Scientist: The starting design is an antibody Fv against a DUF2288 domain-containing protein from Cellvibrionales.

Target: MDRDELNIQTAKISWKELEIFFAKGSAIYVSSKLDLIDVGLEIFLDNKIKIKQWISDDMVSKVSDYQAEAWTNSDATLWSLVIKPWVLVQPLKVTSFHGENKN

Starting design: VH: QVQLLQSGAELVRPGSSVKISCKASGYTFTSYDMHWVKQRPGQGLEWIGQIDPSDGETHYNGNFRDKATLTADKSSSTAYMHLSSLTSEDSAVYFCARTKVLLFQLDYWGQGTLVTVSA VL: DIQMTQSPASLSVSVGETVTITCRASENVGFDLIWYQQKQGKSPQLLVYAADNLADGVPSRFSGSGSGTQYSLKINSLQSEDFGSYYCQHSLKKVLTFGAGTKLEIK

This is the structural model for those sequences.
């Protein structure tokens, strides 16, 4: 498993199609501040140090009920990457005049 | 190849203590948490606790908080479990097992160490 | 804390039969349900993780299923090497809990 293989597997997917993974508990939020493919690689490699740091910094977490509701209400499309058994989901970056790039 | 090699069987007297070792090889010892599991003869599995070898942080099953003490030695890639104030209820096979970060699945297990507390 | 109720406690079956073992949690354990196989006199071995994912080297006759509070392990066309004990496990807030186990015996 290398970066090029993961990049090919990365796709824009509607939240409606991802909701089943949220309901199952396998959907993992990845902050738009991180490179989704780098996160996928470290999870695949089971890198405890990096993963624990990202969780502590609230950059990686299970998708919350609040996030899921917001994405449902907005008919969101997200970046998706499967690292079995997880489905990583990352908000699309938005260009904004007035706010932080958080989703 | 990942291997967890435990110390040999122990025959001990009530009221004494024992220290069991679990030597890891084939992977980076500090990158995975180590767990300990008790199995009494003919009975099921009971989780004792875990240790993070990188910093020594531990978490225990409440039933074992006054019974077991977990330590790890990074230089020898060895985890230890100390059992104190032994009684016949402590006679069991004890396993060490390694876990992944996100799922707490015990993917590799030691061969087990039989502890017999003779009355 | 979470209680795990595993059933049946034992089962006497013949080679070639299909068996289902169930594990019920007292509250929603979500994705973090794991199955282990333990053959007589051996260490437990990882069989299924994340409810329905087979560990490496596990034959396809094994399958896991379920969600929420109810989970099952199914063995299609049982083989002689499948006899032994089976345990479910979950984890919540770094606490691991095992089911009481199911002993699968040859009839």
């Amino acid at each position: 498993m290398d970066r090029d293989e993961l990049n090919i597997q990365t796709a824009k997917i509607s939240w409606k199609e991802l909701e089943i993974f949220f309901a199952k508990g396998s959907a993992i939020y990845v902050s738009s501040k991180l490179d989704l493919i780098d996160v996928g690689l470290e999870i695949f490699l089971d890198n405890k140090i990096k993963i624990k740091q990202w969780i502590s910094d609230d950059m990686v977490s299970k998708v919350s009920d609040y996030q899921a509701e917001a994405w449902t209400n907005s008919d969101a499309t997200l970046w998706s990457l499967v690292i079995k058994p997880w489905v990583l989901v990352q908000p699309l970056k938005v260009t904004s005049f007035h706010g932080e790039n958080k989703n | 190849q990942v291997q967890l090699l435990q110390s040999g069987a122990e025959l001990v007297r009530p009221g004494s203590s024992v220290k069991i070792s679990c030597k890891a090889s084939g992977y980076t010892f500090t990158s995975y948490d180590m767990h300990w599991v008790k199995q009494r003869p003919g009975q099921g599995l009971e989780w004792i606790g875990q240790i993070d070898p990188s910093d020594g942080e531990t978490h225990y099953n409440g039933n074992f908080r006054d019974k077991a003490t977990l330590t790890a030695d990074k230089s020898s890639s060895t985890a230890y479990m100390h059992l104190s104030s032994l009684t016949s209820e402590d006679s069991a096979v004890y396993f060490c097992a390694r876990t992944k970060v996100l799922l707490f699945q015990l993917d590799y297990w030691g061969q087990g160490t039989l502890v017999t507390v003779s009355a | 804390d979470i209680q795990m109720t595993q059933s049946p406690a034992s089962l006497s079956v013949s080679v070639g039969e299909t068996v289902t073992i169930t594990c019920r949690a007292s509250e929603n354990v979500g994705f973090d349900l794991i199955w282990y196989q333990q053959k007589q006199g051996k260490s437990p071995q990882l069989l299924v993780y994340a409810a329905d994912n087979l560990a490496d080297g596990v034959p396809s006759r094994f399958s896991g299923s379920g969600s929420g509070t109810q989970y099952s392990l199914k063995i299609n066309s049982l083989q002689s090497e499948d006899f032994g004990s089976y345990y479910c496990q979950h984890s919540l807030k770094k606490v691991l809990t095992f089911g009481a186990g199911t002993k699968l015996e040859i009839k």

With residues numbered sequentially along each chain, how does it sit?

Colleague: The structures and binding outcomes are all predictions, with no measurements behind them. Heavy Asp33 and Asp52 form salt bridges with the target's helical Lys48, and Asp52 also reaches Lys52. Heavy Val101, Leu102 and Leu103 lie across target Ile43, Ile51, Pro85 and Trp86. The light chain covers the target's loops around Gly25 and Pro85 and pairs with its Lys24 and Lys62.

Scientist: Take heavy serine 31 to phenylalanine with heavy leucine 103 to threonine. Is predicted affinity enhanced over the starting design?

Colleague: Yes, enhanced. In CDR-H1, Ser31 only grazes target Lys48, whereas Phe31 rests against Asn47 and Ile49. In CDR-H3, Thr103 keeps leucine's contacts with target Pro85 and Trp86. Light Asp52 loses its salt bridge to target Lys24. The added aromatic packing may help, but the mutations arrive together. This mutant becomes the parent, the best design so far.

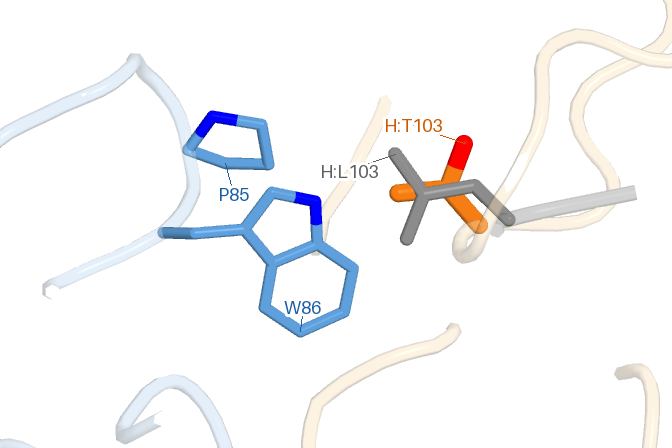
Heavy leucine 103 to threonine beside target Pro85 and Trp86, with the old side chain gray, the new one orange and target residues blue. Only one of the repeated predictions is pictured each time, with dashes for its possible hydrogen bonds; the text counts only contacts that most of the models share.

Scientist: Is heavy aspartate 52 to tryptophan with heavy lysine 100 to histidine predicted to bind worse than the parent?

Colleague: Yes, far worse. In the parent, Asp52 of CDR-H2 pairs with target Lys48 and Lys52, and Lys100 lies against Asp46. The mutant has no reliable placement, so its contacts are unknown. Losing charges that complement the target is a plausible cause.

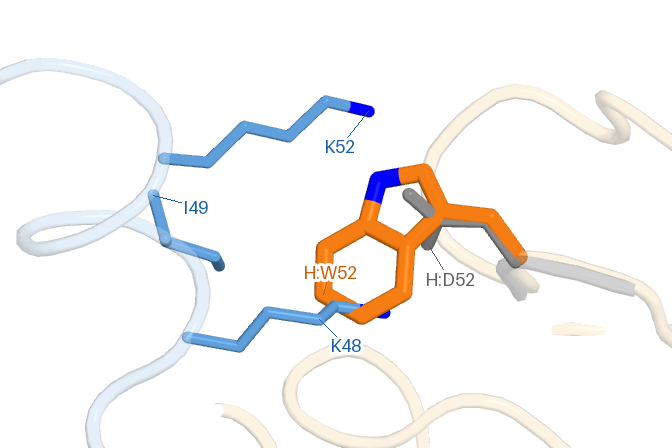
Heavy aspartate 52 to tryptophan, overlaid on the parent's pose near target Lys48, Ile49 and Lys52.

Scientist: With heavy aspartate 52 to tryptophan, aspartate 55 to glutamine and threonine 103 to leucine, is modelled binding tighter?

Colleague: No, much less tight, and the pose is again uncertain. Both aspartates form salt bridges with target Lys52 in the parent. Leu103 already fits against Pro85 and Trp86 in the starting design, so I suspect the lost acids.

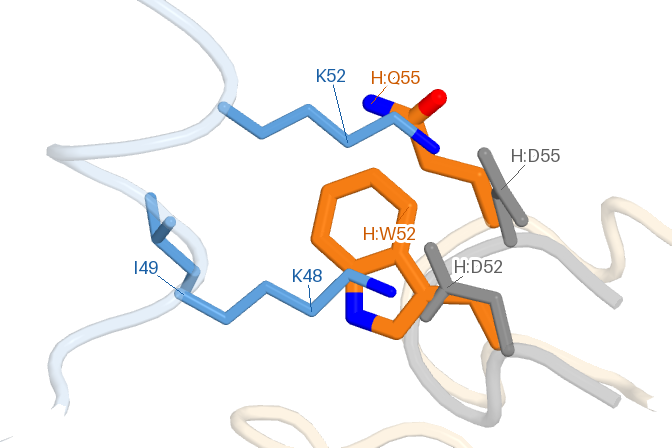
Heavy aspartate 52 to tryptophan and aspartate 55 to glutamine near target Lys48, Ile49 and Lys52.

Scientist: Tighter or looser after heavy phenylalanine 31 to glutamine, aspartate 52 to tyrosine and leucine 102 to arginine?

Colleague: Far looser, in the prediction, with no dependable pose. The mutations remove the Phe31 ring and the Asp52 charge, and put a positive side chain where Leu102 nestles among target Ile43, Ile51 and Trp86. Burying charge in such a greasy patch is usually costly, though any of these could be responsible.

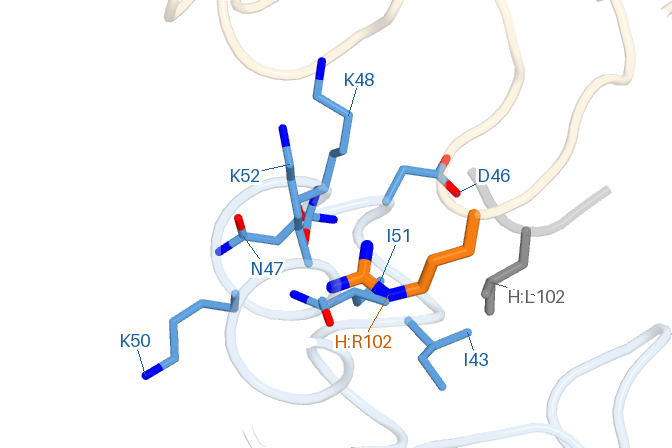
Heavy leucine 102 to arginine, overlaid on the parent's pose near target Ile43, Lys48 and Ile51.

Scientist: Does heavy proline 53 to valine enhance computed affinity?

Colleague: No, it is comparable. Either residue only brushes target Lys48, which suggests this CDR-H2 position contributes little. Elsewhere, heavy Phe31 gains packing on target Asp46 as heavy Val101 loses it, and light Asp52 pairs with Lys24 again. The parent stays.

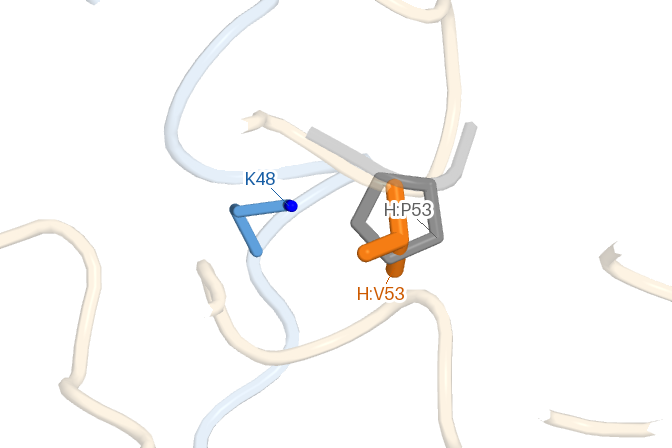
Heavy proline 53 to valine near target Lys48.

Scientist: Is light aspartate 32 to tyrosine expected to bind worse?

Colleague: No, better. Asp32 in CDR-L1 forms a salt bridge with target Lys62, on a strand. Tyr32 hydrogen bonds to that lysine and also packs against Trp86, while light Asp52 regains its bridge to Lys24. The ring seems to add nonpolar contact without abandoning the polar partner. This is the new parent.

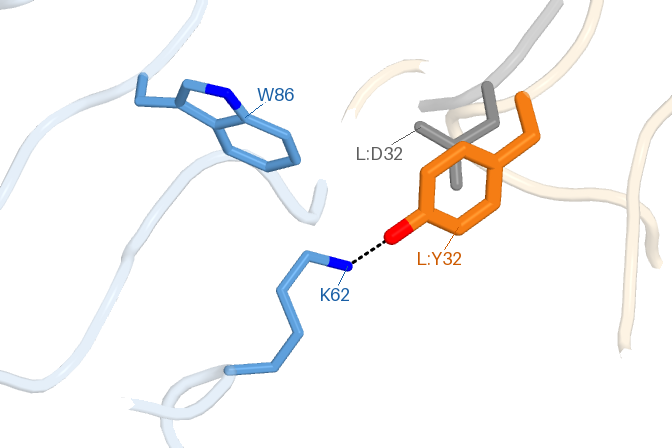
Light aspartate 32 to tyrosine beside target Lys62 and Trp86.

Scientist: Does heavy aspartate 52 to glutamine with heavy threonine 103 to lysine bind more tightly in the model?

Colleague: No, far less tightly, without a trustworthy pose. Glutamine cannot replace aspartate's salt bridges to target Lys48 and Lys52, and lysine brings charge to where Thr103 meets Pro85 and Trp86. Every mutant lacking heavy Asp52 so far fares badly, but each carries other mutations too.

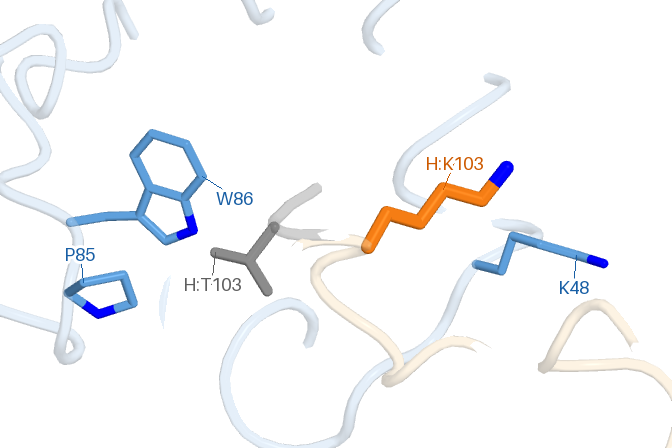
Heavy threonine 103 to lysine, overlaid on the parent's pose near target Lys48, Pro85 and Trp86.

Scientist: Tighter or looser after heavy phenylalanine 31 to glutamate, heavy aspartate 33 to lysine and light tyrosine 49 to histidine?

Colleague: Predicted binding is much looser, and no placement is convincing. Reversing the charge of Asp33 probably turns attraction to target Lys48 into repulsion. The mutant also gives up the Phe31 ring and alters framework Tyr49, which leans on target Pro85, so the blame cannot be assigned.

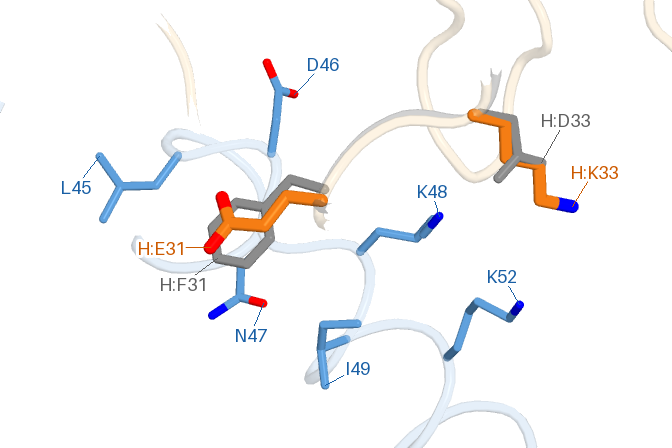
Heavy phenylalanine 31 to glutamate and aspartate 33 to lysine, overlaid on the parent's pose near target Asn47, Lys48 and Ile49.

Scientist: Do heavy threonine 30 to isoleucine, light phenylalanine 31 to asparagine and light asparagine 53 to tyrosine enhance predicted affinity?

Colleague: Yes, they do. Heavy Ile30 keeps the hydrogen bond to target Lys48, which comes from its backbone. Light Asn31 trades packing on target Gly25, Ser26, Pro85 and Trp86 for a hydrogen bond to the Gly25 backbone. In CDR-L2, Tyr53 retains contact with target Lys84 and extends onto Pro85. Aromatic rings often sit well on proline, but the gain belongs to the set, which is carried forward.

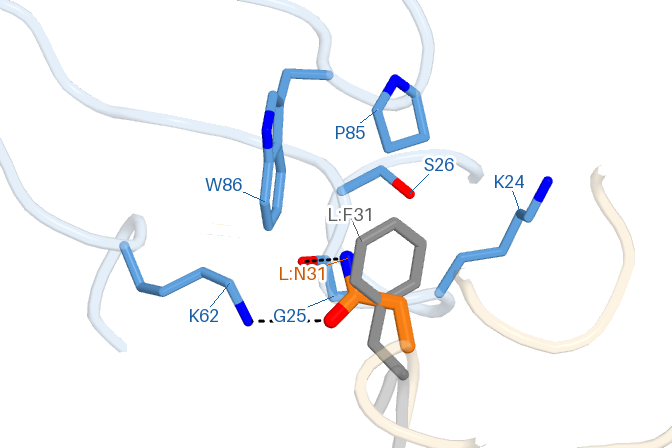
Light phenylalanine 31 to asparagine near target Gly25, Ser26, Pro85 and Trp86.

Scientist: Is heavy tyrosine 32 to histidine worse at binding, as modelled?

Colleague: Yes, worse. Tyr32 in CDR-H1 both packs against target Asp46 and hydrogen bonds to it. Histidine keeps only the packing, presumably because it is too short to stand in for the hydroxyl.

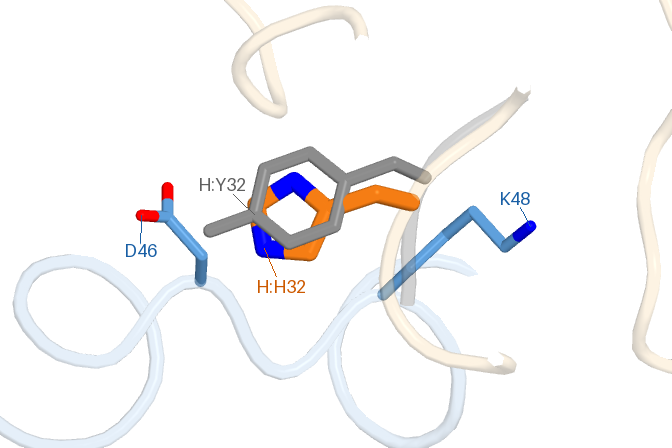
Heavy tyrosine 32 to histidine beside target Asp46 and Lys48.

Scientist: Is heavy phenylalanine 31 to glycine predicted to bind more tightly?

Colleague: No, much less tightly. Phe31 covers target Asp46, Asn47 and Ile49, while glycine scarcely reaches Lys48. Contacts appear elsewhere, including heavy Asp33 with target Lys52, heavy Val101's backbone with Asp46, and light Tyr32 with Trp86. In this parent, they apparently cannot make up for the ring.

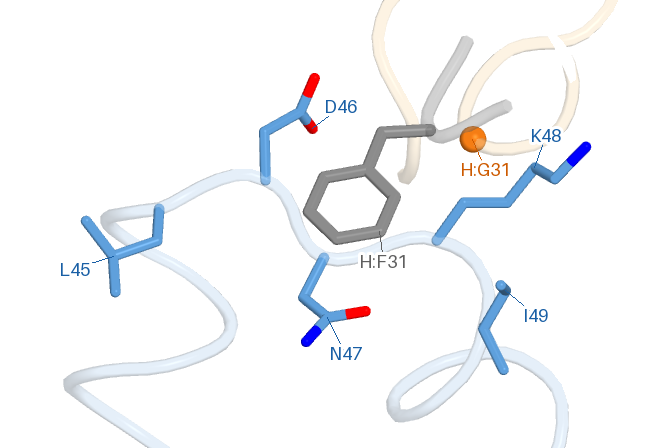
Heavy phenylalanine 31 to glycine near target Asp46, Asn47, Lys48 and Ile49.

Scientist: Tighter or looser after heavy phenylalanine 31 to tyrosine, heavy aspartate 33 to asparagine and light aspartate 52 to threonine?

Colleague: Looser, by prediction. Tyr31 still packs on target Asn47 and Ile49 and hydrogen bonds to Asn47, but leaves Asp46. Asn33 reduces the Lys48 salt bridge to a hydrogen bond, and light Thr52 loses Lys24 without finding a steady partner. Removing acids opposite lysines may outweigh the new bond.

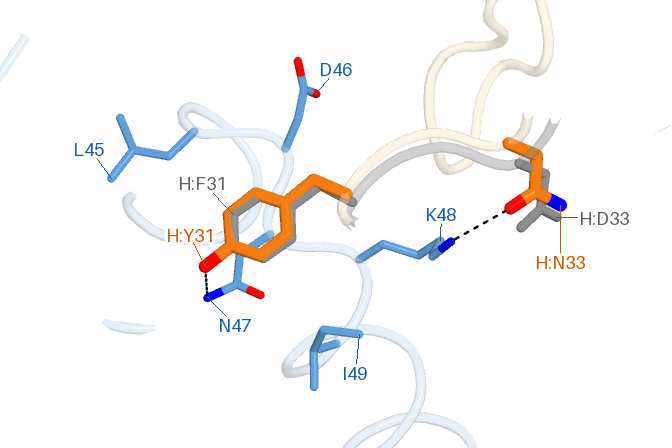
Heavy phenylalanine 31 to tyrosine and aspartate 33 to asparagine near target Asp46, Asn47, Lys48 and Ile49.

Scientist: Does heavy lysine 100 to arginine enhance expected affinity?

Colleague: No, it is diminished. Both residues pack against target Asp46 and form a salt bridge with it, so the contacts do not explain the difference.

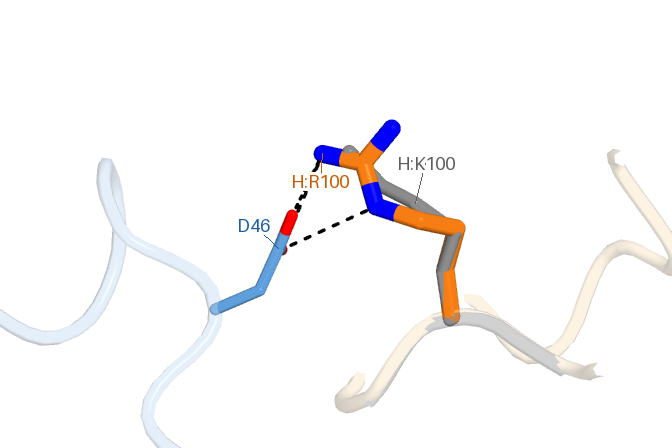
Heavy lysine 100 to arginine beside target Asp46.

Scientist: Is light tyrosine 32 to aspartate computed to bind worse?

Colleague: Yes, worse. Tyrosine's hydrogen bond to target Lys62 goes, and aspartate does not recover its original salt bridge. Light Asn31 gains a backbone hydrogen bond with target Lys24 and packing on Gly25, but heavy Val101 and Thr103 lose contact with Asp46 and Pro85, respectively. Tyrosine seems to suit this setting better.

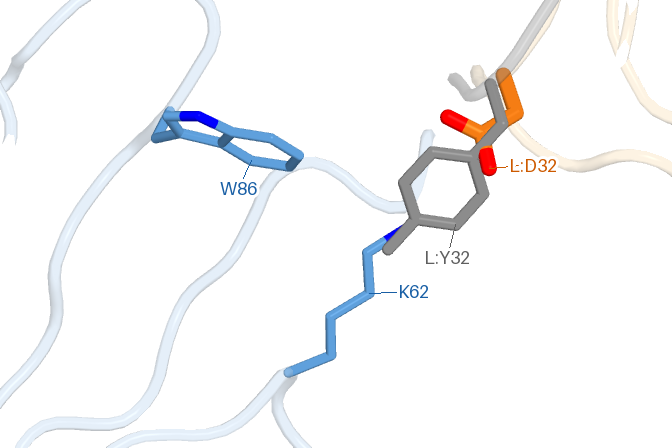
Light tyrosine 32 to aspartate near target Lys62 and Trp86.

Scientist: With heavy phenylalanine 31 to glycine, heavy valine 101 to glutamate and light tyrosine 32 to aspartate, is predicted binding tighter?

Colleague: Yes, tighter, and this mutant becomes the parent. Gly31 again gives up the ring's packing, and light Asp32 has no steady partner. Glu101 keeps valine's contacts with target Lys48 and Ile51, leaves Asp46 and reaches Lys52. Heavy Asp33 gains a salt bridge to Lys52, light Asn31 bonds to the Lys24 backbone, and heavy Tyr32 loses its hydrogen bond to Asp46.

The other two mutations each hurt alone, which points to Glu101. Its charge may suit the nearby lysines, although it shows packing rather than a salt bridge. No mutant carries it alone, so the gain may depend on the combination.

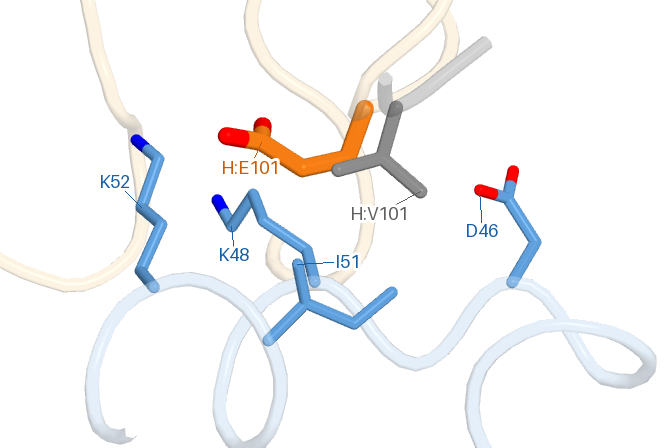
Heavy valine 101 to glutamate among target Asp46, Lys48, Ile51 and Lys52.

Scientist: Which design is best overall?

Colleague: That last mutant, with a confident interface and far better predicted binding than the start. It carries heavy Ile30, Gly31, Glu101 and Thr103 with light Asn31 and Tyr53. Light position 32 is back to aspartate, and Asn31 now contacts target Lys62 and Trp86.

Final design: VH: QVQLLQSGAELVRPGSSVKISCKASGYTFIGYDMHWVKQRPGQGLEWIGQIDPSDGETHYNGNFRDKATLTADKSSSTAYMHLSSLTSEDSAVYFCARTKELTFQLDYWGQGTLVTVSA VL: DIQMTQSPASLSVSVGETVTITCRASENVGNDLIWYQQKQGKSPQLLVYAADYLADGVPSRFSGSGSGTQYSLKINSLQSEDFGSYYCQHSLKKVLTFGAGTKLEIK

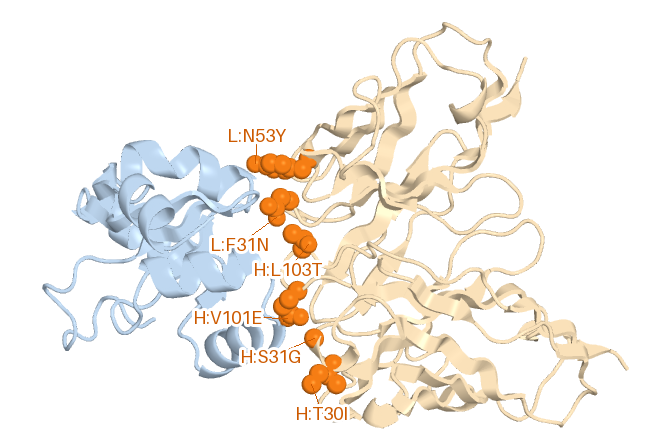
The whole final complex, with the target pale blue, the binder pale orange and side chains that differ from the start as orange spheres.

Scientist: What does this target want from a binder?

Colleague: The predictions favor acids facing target Lys48 and Lys52, at heavy 33 and 52, probably helped by glutamate at 101. They favor uncharged packing over target Ile43, Ile51, Pro85 and Trp86, from heavy Leu102 and Thr103 and light Tyr49, Ala50 and Tyr53. Against target Asp46, they prefer heavy Tyr32 to histidine and Lys100 to arginine. Light Asn31 offers polar contacts to the target's Lys24 backbone and Lys62.

They argue against neutralizing or reversing those heavy-chain acids and against positive charge at heavy 102 or 103, though that evidence comes from combined mutations. Aromatics at heavy 31 and light 32 depend on context: removing either alone is predicted to weaken binding, yet the best design, with Glu101, has neither.